The target was a bacterial 8-oxo-dGTP diphosphatase.

Target sequence: MDNSIGHAVKALIYRNDGRILLQQRDFTPGIIFQGYWTFFGGQVESGENLKEALTRELQEELGCVPGSIGEELFQWEWKGESPTCNHCLPVFLEVKEDVLVLNEGLAMNWFLLEELHERLPLVPGVVANLNQIKEFLDKAFFIRK

Starting minibinder sequence: MKTKEERIEEFYEKWEKLIKGLKRYWERHGKLPEYVRKALSANIPASKKYEVIKEFLKDEGLD

A model of the two together, with the target as the first chain:
Amino acid sequence: MDNSIGHAVKALIYRNDGRILLQQRDFTPGIIFQGYWTFFGGQVESGENLKEALTRELQEELGCVPGSIGEELFQWEWKGESPTCNHCLPVFLEVKEDVLVLNEGLAMNWFLLEELHERLPLVPGVVANLNQIKEFLDKAFFIRK
Amino acid sequence: MKTKEERIEEFYEKWEKLIKGLKRYWERHGKLPEYVRKALSANIPASKKYEVIKEFLKDEGLD
């Protein structure tokens, strides 16, 4: 991992019906894209690999320890004042909806990809990667047909 | 007839106005009312979300 820039992990949390879980960013002063919908995740801390960081972030943000985290699907760079490489990893999560506890953000919900466009204000990291998300989900559910 | 780009731009402009009002309310009160929070997270048409939030902001003088 390149230590000259920041690193963040993001979870493509998905379930059997093809829906993905997103959170709406809150109004904490200083954050960008307040009120926009994004992936769960956060910064990679010193000494963590990507899966360790994502496990910690999901426990903090959702109160949930995922049973498995897949290999990185894609990444994108944020080139603002604090340059950051964002790493997106798939997380299969099939739980009852009342088990998840939102500990950060304004709201969360499960969406089909076709429901996202023109329904929600989405952060650029979600918008830019919709095709790659669709490709992953199509592949993940191919065997189940 | 509007282009897809123009529709997307108008969509985000509408949401930016709502987000500004919600942010001002949050700054004053430290939270949003539960019915507003539920409208934000509900899987309902954006026009319905817009109506609920717009009325709330109007009632609060934040529109």
């Amino acid at each position: 991992m390149d230590n000259s820039i920041g690193h963040a992990v993001k979870a493509l949390i998905y379930r059997n019906d093809g829906r993905i879980l997103l959170q709406q960013r809150d109004f904490t002063p200083g954050i960008i894209f307040q009120g926009y919908w994004t992936f769960f995740g956060g910064q990679v801390e010193s000494g963590e690999n990507l899966k360790e960081a994502l496990t910690r972030e999901l426990q903090e943000e959702l109160g949930c320890v995922p049973g498995s985290i897949g290999e990185e699907l894609f990444q994108w760079e944020w080139k603002g004042e604090s340059p950051t490489c964002n790493h997106c990893l798939p997380v299969f999560l099939e739980v009852k909806e009342d088990v998840l506890v939102l500990n950060e953000g304004l709201a969360m919900n499960w969406f089909l990809l076709e429901e996202l466009h023109e329904r929600l204000p989405l952060v650029p990291g979600v918008v830019a990667n919709l095709n790659q998300i669709k490709e992953f989900l199509d592949k993940a559910f191919f065997i189940r047909k | 007839m509007k282009t897809k780009e123009e529709r997307i731009e108008e969509f985000y402009e509408k949401w930016e106005k709502l987000i500004k009002g919600l942010k001002r309310y949050w700054e004053r009160h430290g939270k949003l009312p539960e019915y507003v929070r539920k409208a934000l997270s509900a899987n309902i048409p954006a026009s319905k979300k817009y109506e609920v939030i717009k009325e709330f902001l109007k009632d609060e003088g934040l529109d």

Nothing here was measured experimentally; all structures and binding effects were computed predictions.

Step 1 made four replacements in the binder: p.Ile8His, p.Tyr12Phe, p.Ser41Tyr and p.Asn43Ser. Tyr12 had rested against target Tyr36 and Pro121 and hydrogen-bonded to the Leu122 backbone, while the Ser41 backbone had bonded to target Asn109. Ile8 and Asn43 had only grazed the target. The variant was predicted to be a weaker binder than the starting design, which remained the running best. No reliable complex emerged. Losing the Tyr12 hydroxyl may have mattered, but its effect could not be separated from the others.

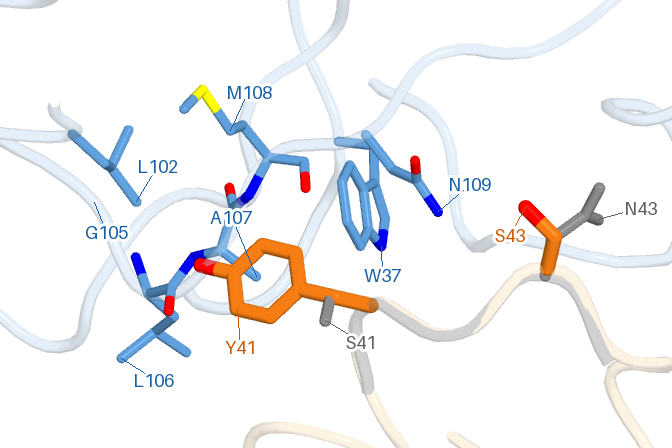
Binder p.Ser41Tyr and p.Asn43Ser, overlaid on the earlier pose near target Met108 and Asn109, with old side chains gray, new ones orange and target residues blue. Here and below, any dashes link polar atoms that lie close in one sampled model; the discussion ignores those that don't recur across predictions.

Step 2 combined p.Lys23Phe, p.Trp26Leu, p.Ser41Gln and p.Ala42Tyr. Binder Lys23 and Trp26 had both leaned on target Phe27, with Lys23 also hydrogen-bonding to target Gln34. Ser41 and, marginally, Ala42 had met target Asn109. The predicted binding outlook was negative, and the set was dropped. The variant could not be placed with confidence, though phenylalanine would be unable to supply the lysine's side-chain hydrogen bond.

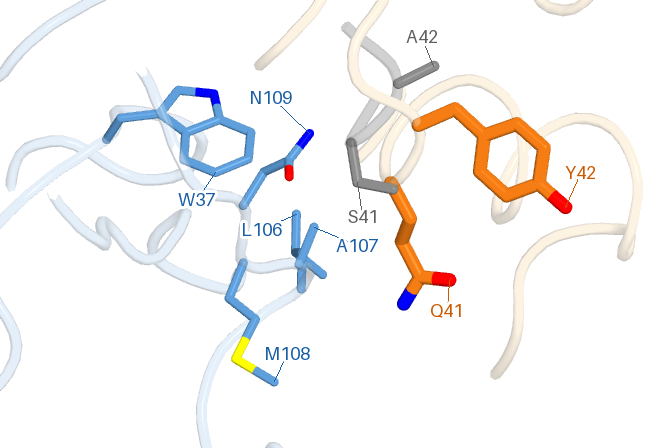
Binder p.Ser41Gln and p.Ala42Tyr, overlaid on the earlier pose near target Ala107, Met108 and Asn109.

Step 3 tested p.Lys49Leu alone, in the binder's third helix, where the lysine had scarcely reached target Leu120. The computed verdict was strongly beneficial, and the variant became the running best. Leu49 settled against target Trp37 and Phe111. Elsewhere, binder Ile8 and Leu40 gained packing with target Glu118 and Ala107, respectively, and Asn43 gained a backbone hydrogen bond to target Asn109. The two aromatic rings probably favored a compact nonpolar partner over a charge that is costly to remove from water.

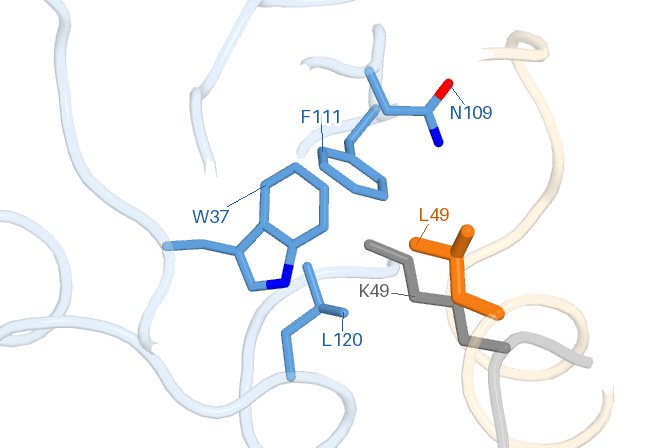
Binder p.Lys49Leu beside target Trp37, Phe111 and Leu120, with the old binder overlaid on the new pose.

Step 4 introduced p.Phe11Glu, p.Tyr12Val, p.Ala42Leu and p.Pro45His. In the first helix, Phe11 had covered target Glu118, Arg119 and Leu120, and Tyr12 had met target Tyr36 and Pro121. The two loop residues had made only glancing contact. With these replacements, recognition of the target was expected to deteriorate sharply, and none was kept. No dependable binding arrangement was found. Removing two adjacent rings and putting an acid near target Glu118 were both plausible costs.

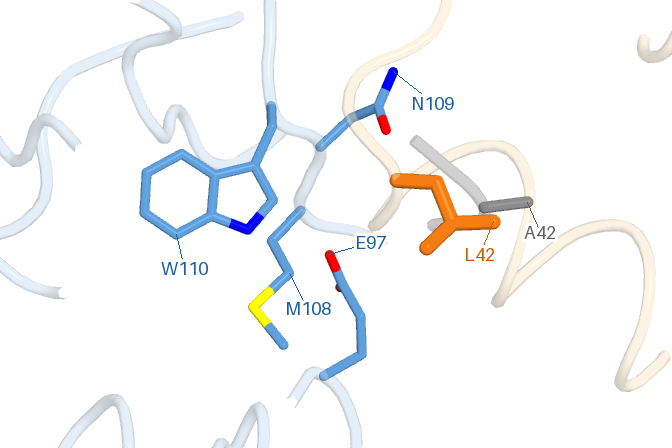
Binder p.Ala42Leu, overlaid on the earlier pose near target Asn109 and Trp110.

Step 5 made the single replacement p.Ile19Thr in the first helix. The isoleucine had nestled among target Phe27, Gly35, Tyr36 and Pro121. This variant was predicted to be a much weaker binder than the running best, so Ile19 stayed. Its position on the target was uncertain. Threonine is branched like isoleucine but smaller and polar, which suggested that this site needed hydrophobic bulk.

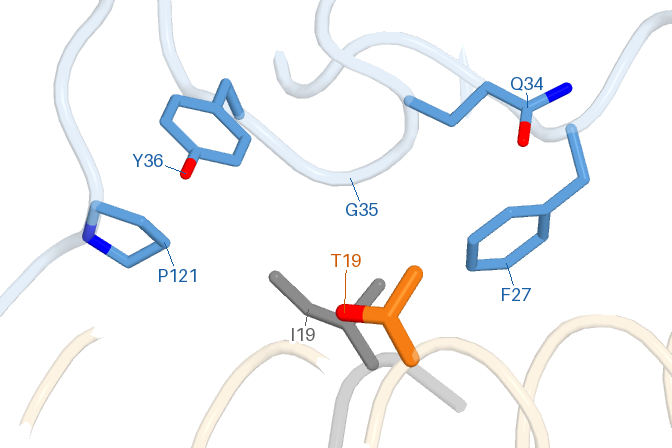
Binder p.Ile19Thr among target Phe27, Gly35, Tyr36 and Pro121.

Step 6 paired p.Trp15His with p.Lys23Gln. Trp15 had lain against target Pro121 and hydrogen-bonded to the Arg119 backbone, while Lys23 had engaged target Phe27 and Gln34. The modelled outlook for binding was strongly negative, and the pair was discarded. New contacts could not be assigned reliably. Histidine's smaller ring may have covered the proline less well, although the glutamine could also have contributed.

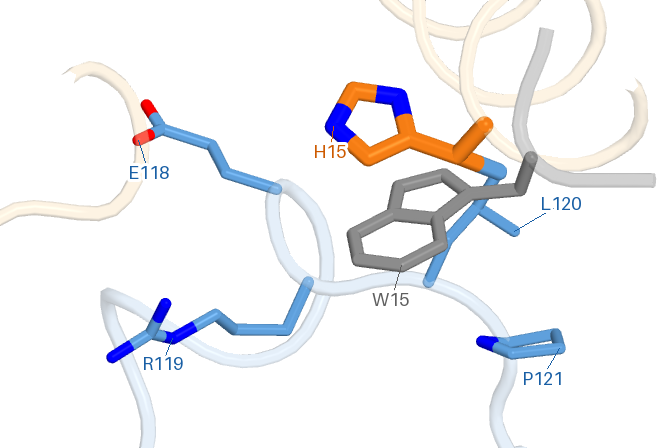
Binder p.Trp15His beside target Arg119, Leu120 and Pro121.

Step 7 paired p.Phe11Leu with p.Lys23Arg. Phe11 had lain along target Glu118, Arg119 and Leu120, and Lys23 had touched target Phe27 while hydrogen-bonding to Gln34. The prediction judged the pair beneficial, and both entered the running best. Leu11 retained target Glu118 and Arg119, and Arg23 reproduced the lysine's contacts. Binder Tyr12 gained packing and a hydrogen bond to the backbone at target Leu120, and Ile8 reached target His117, though Ile19 lost target Pro121. A subtle reseating of the helix may have helped, but neither replacement was tested alone.

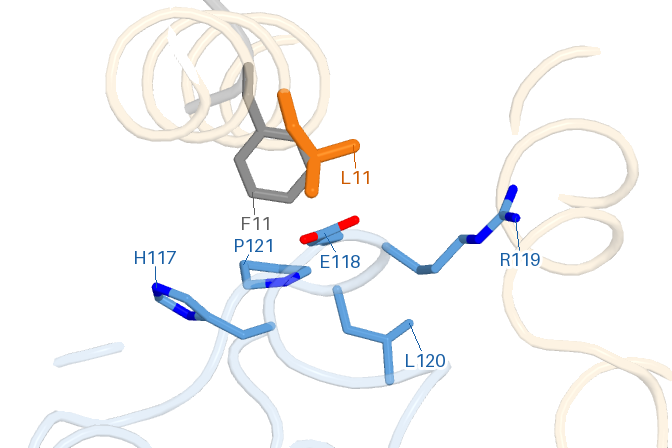
Binder p.Phe11Leu beside target Glu118, Arg119 and Leu120.

Step 8 tried p.Tyr12Trp and p.Leu40Ile. Tyr12 had packed against target Tyr36, Leu120 and Pro121 and hydrogen-bonded to the backbones of Leu120 and Leu122. In the second helix, Leu40 had touched target Ala107. Recognition was predicted to deteriorate greatly if both were made, so neither was adopted. Trp12 still met target Tyr36 and Pro121 but lacked the hydrogen bonds, and binder Glu16 lost its packing with target Tyr36. These losses may have outweighed the contact that Ile40 added with target Trp37.

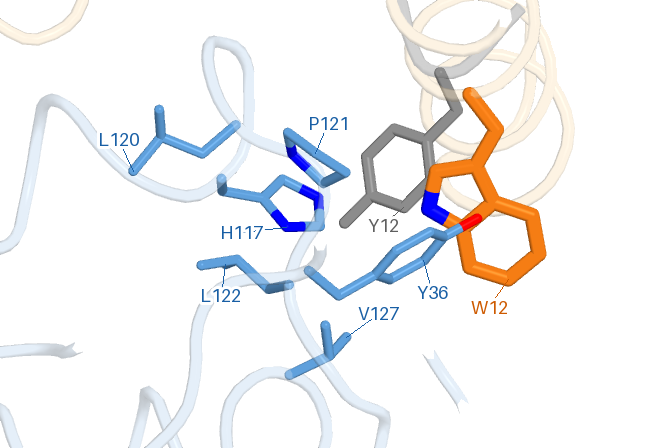
Binder p.Tyr12Trp among target Tyr36, Leu120, Pro121 and Leu122.

Step 9 combined p.Leu22Trp, p.Arg23Trp, p.Asn43Ala and p.Pro45Asn. Leu22 and Arg23 had shared target Phe27, with the arginine also bonding to target Gln34. Asn43 had hydrogen-bonded to target Arg15, Glu97 and Asn109 and touched Trp110, whereas Pro45 had just brushed target Glu115. The variant was computed to bind far more weakly than the running best and was set aside. It yielded no trustworthy complex, leaving crowding by adjacent tryptophans and lost polar contacts as possible explanations.

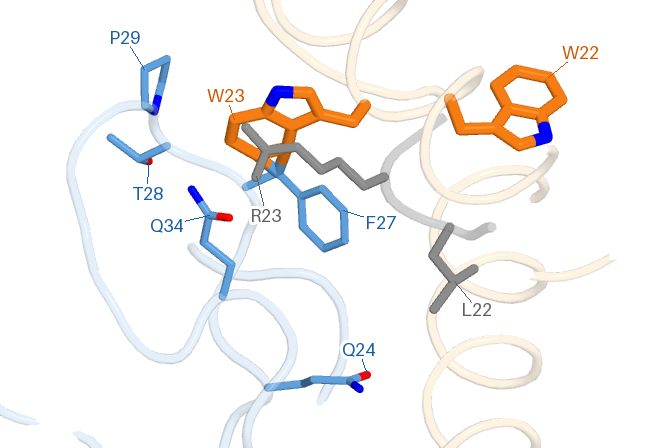
Binder p.Arg23Trp and p.Leu22Trp near target Gln24, Phe27 and Gln34.

Step 10 brought together p.Tyr12Leu, p.Glu16Met, p.Leu22Phe and p.Ser41Tyr. Tyr12 had hydrogen-bonded to the target backbone at Leu120 and Leu122, Glu16 to target Tyr36, and Ser41 to the backbone of target Met108. Leu22 had rested on target Phe27. The predicted outlook was very unfavorable, and the running best was unchanged. The binding geometry was unresolved, but replacing several hydrogen-bonding side chains at once was a likely burden.

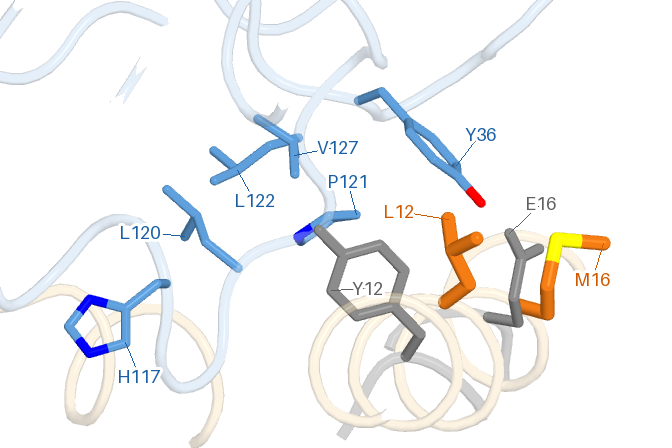
Binder p.Tyr12Leu and p.Glu16Met near target Tyr36, Pro121 and Leu122.

Step 11 introduced p.Arg23Lys, p.Arg24Lys, p.Ile44Asn and p.Val52Ile. Arg23 had engaged target Phe27 and Gln34, and the Ile44 backbone had hydrogen-bonded to target Asn109. Binder Arg24 and Val52 had made no lasting contact. The computed verdict was beneficial, and all four joined the running best. Lys23 and Asn44 preserved their predecessors' interactions, Lys24 and Ile52 stayed out of steady contact, and binder Ala46 lost its packing with target Glu115. The contacts did not explain the gain.

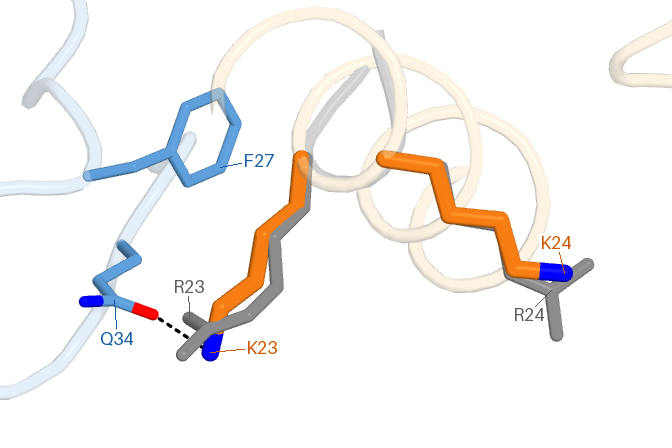
Binder p.Arg23Lys and p.Arg24Lys, shown with target Phe27 and Gln34.

Step 12 tested p.Lys23Thr, p.Ala46Asn, p.Leu49Tyr and p.Ile53His. Lys23 had met target Phe27 and Gln34. In the third helix, Ala46 had fitted against target Phe111, Arg119 and Leu120, Leu49 had adjoined target Trp37 and Phe111, and Ile53 had lacked a steady partner. Target recognition was expected to decline steeply with this set, which was rejected. No convincing placement was obtained. Larger, more polar residues at binder positions 46 and 49 may have disrupted a close nonpolar fit.

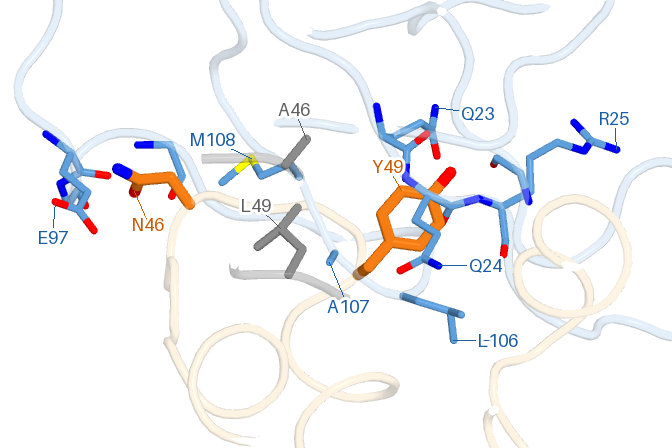
Binder p.Leu49Tyr and p.Ala46Asn, overlaid on the earlier pose, with target residues including Gln24, Tyr36, Leu106 and Met108.

Step 13 made p.Asn43Asp alone, in the loop between the second and third helices. In the running best, Asn43 had formed a backbone hydrogen bond to target Asn109. The variant was predicted to be a weaker binder and was not retained. Asp43 kept that bond and added a salt bridge to target Arg15 and packing with Trp110, while binder Ala46 regained target Glu115. However, binder Lys4 lost its salt bridge to target Glu118, and Tyr12 its bond to target Leu120. The local gain apparently came at the first helix's expense.

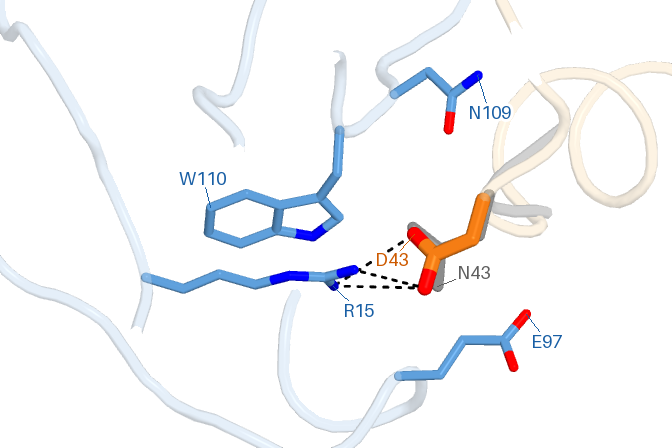
Binder p.Asn43Asp among target Arg15, Glu97, Asn109 and Trp110.

Step 14 paired p.Leu22Trp with p.Asn43Val. Leu22 had touched target Phe27, and the Asn43 backbone had bonded to target Asn109. The computed binding outlook was strongly negative, and both were dropped. Trp22 spread across target Gln24, Phe27 and Leu106, and Leu11 reached target Leu120, but Val43 lost the hydrogen bond and hardly met the target. Binder Tyr12 and Ser41 lost their bonds to target Leu120 and Met108, respectively, and Leu32 left target Leu106. The added packing probably could not compensate.

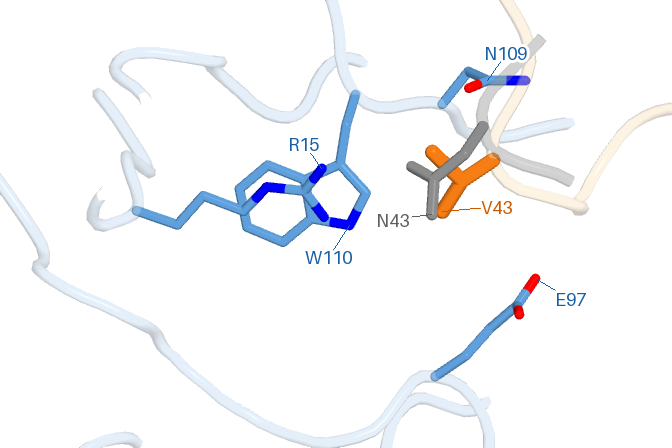
Binder p.Asn43Val near target Arg15, Asn109 and Trp110.

Step 15 combined p.Asn43Asp with p.Leu49Glu. Asn43 had bonded through its backbone to target Asn109, and Leu49 had sat against target Trp37 and Phe111. The predicted verdict was severely detrimental, so the running best stood. Asp43 formed salt bridges with target Arg15 and Arg19, but Glu49 found no stable partner. The first-helix losses of step 13 recurred, and binder Trp15 also left target Leu120. Since the aspartate alone had cost less, a charge facing the aromatic patch likely accounted for the further decline.

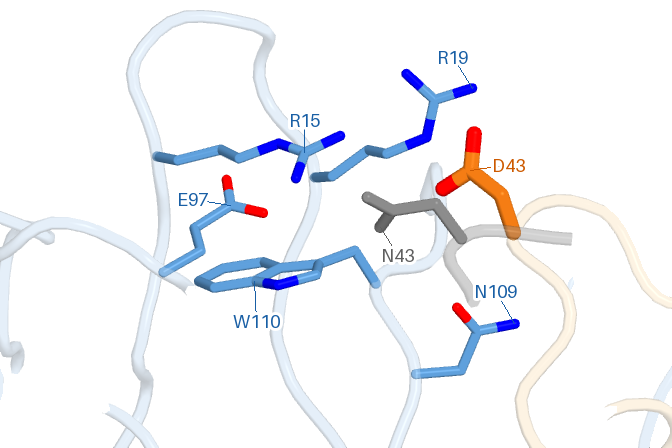
Binder p.Asn43Asp with target Arg15, Arg19, Asn109 and Trp110.

Step 16 tried p.Lys23Gln, p.Arg37Ala, p.Leu40Ile and p.Ala46Gly. Lys23 had engaged target Phe27 and Gln34, and Arg37 had hydrogen-bonded to the target backbone at Gly105 and Leu106. Leu40 had touched target Ala107, and Ala46 had met target Phe111, Arg119 and Leu120. Modelled recognition deteriorated greatly, and the set was discarded. The complex was too uncertain to interpret, but alanine could not reproduce arginine's side-chain bonds, and glycine may have loosened the third helix.

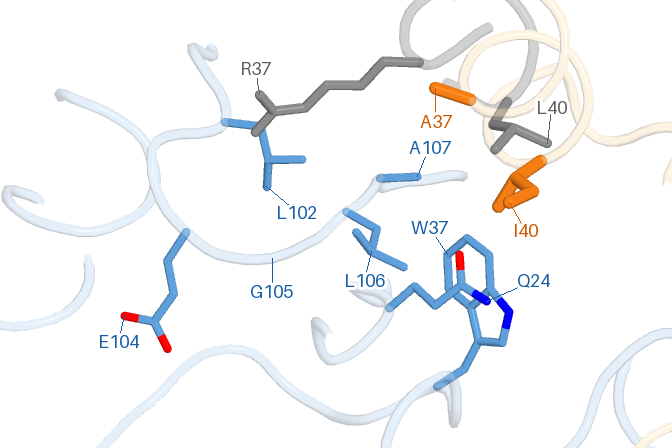
Binder p.Leu40Ile and p.Arg37Ala near target Gly105, Leu106 and Ala107.

Step 17 introduced p.Glu16Phe, p.Lys23Arg, p.Ala42Val and p.Asn44Gln. Glu16 had packed against and hydrogen-bonded to target Tyr36, and Lys23 had met target Phe27 and Gln34. Ala42 had skimmed target Asn109, to which the Asn44 backbone had bonded. The variant was predicted to bind much more weakly than the running best and was not kept. It could not be positioned reliably. Arginine had been tolerated at position 23 in step 7, so suspicion fell on the other replacements, perhaps through loss of the Glu16 hydrogen bond.

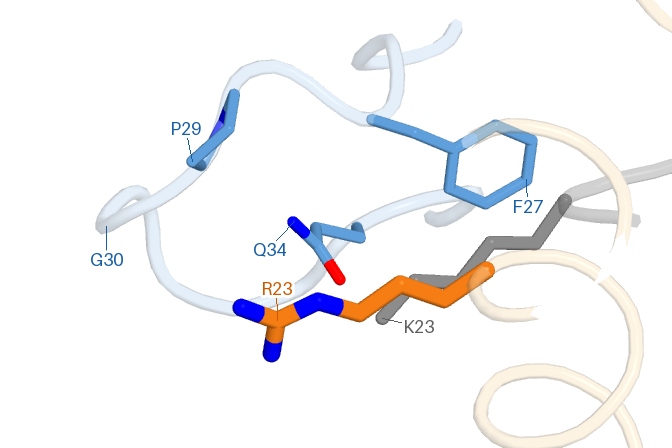
Binder p.Lys23Arg near target Phe27, Pro29 and Gln34.

The overall best design came from step 11 and was predicted to bind far better than the start, with a confidently modelled interface. It carried p.Phe11Leu, p.Arg24Lys, p.Ile44Asn, p.Lys49Leu and p.Val52Ile, with position 23 back at its original lysine.

Final sequence: MKTKEERIEELYEKWEKLIKGLKKYWERHGKLPEYVRKALSANNPASKLYEIIKEFLKDEGLD

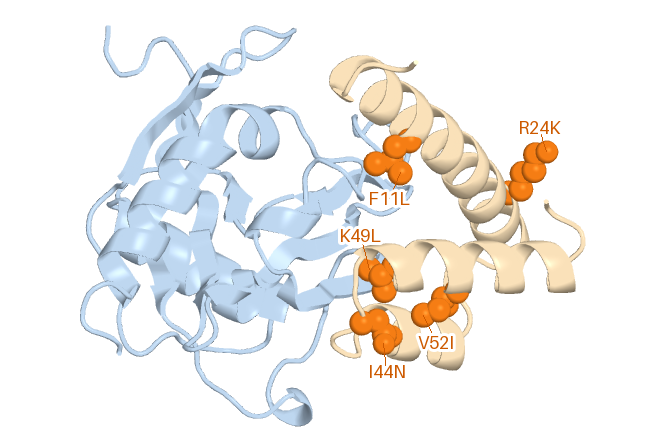
The whole final complex, with the target pale blue, the binder pale orange and side chains that differ from the start as orange spheres.

Overall, the predictions favored aliphatic side chains against the target's two aromatic patches: binder Ile19 at target Phe27 and Tyr36, and binder Leu49 at target Trp37 and Phe111. Single replacements supported both choices, and polar or charged alternatives fared much worse.

The remaining preferences rested largely on contacts and grouped replacements, and so were less certain. Along the binder's first helix, the favored designs kept Tyr12 and Trp15, aromatics that could both pack around target Pro121 and hydrogen-bond to the nearby backbone. They also kept Glu16 as a polar partner for target Tyr36, hydrophobic Leu22 and Trp26 at target Phe27, and a long, basic lysine or arginine at position 23 for target Gln34. Further along, binder Arg37, Leu40, Ser41 and the backbones of Asn43 and Asn44 held the target stretch from Gly105 to Asn109, with a small Ala46 against target Phe111. The predictions argued against aspartate at binder position 43, and more broadly against adding bulk or salt bridges at the price of existing hydrogen bonds to the target's backbone.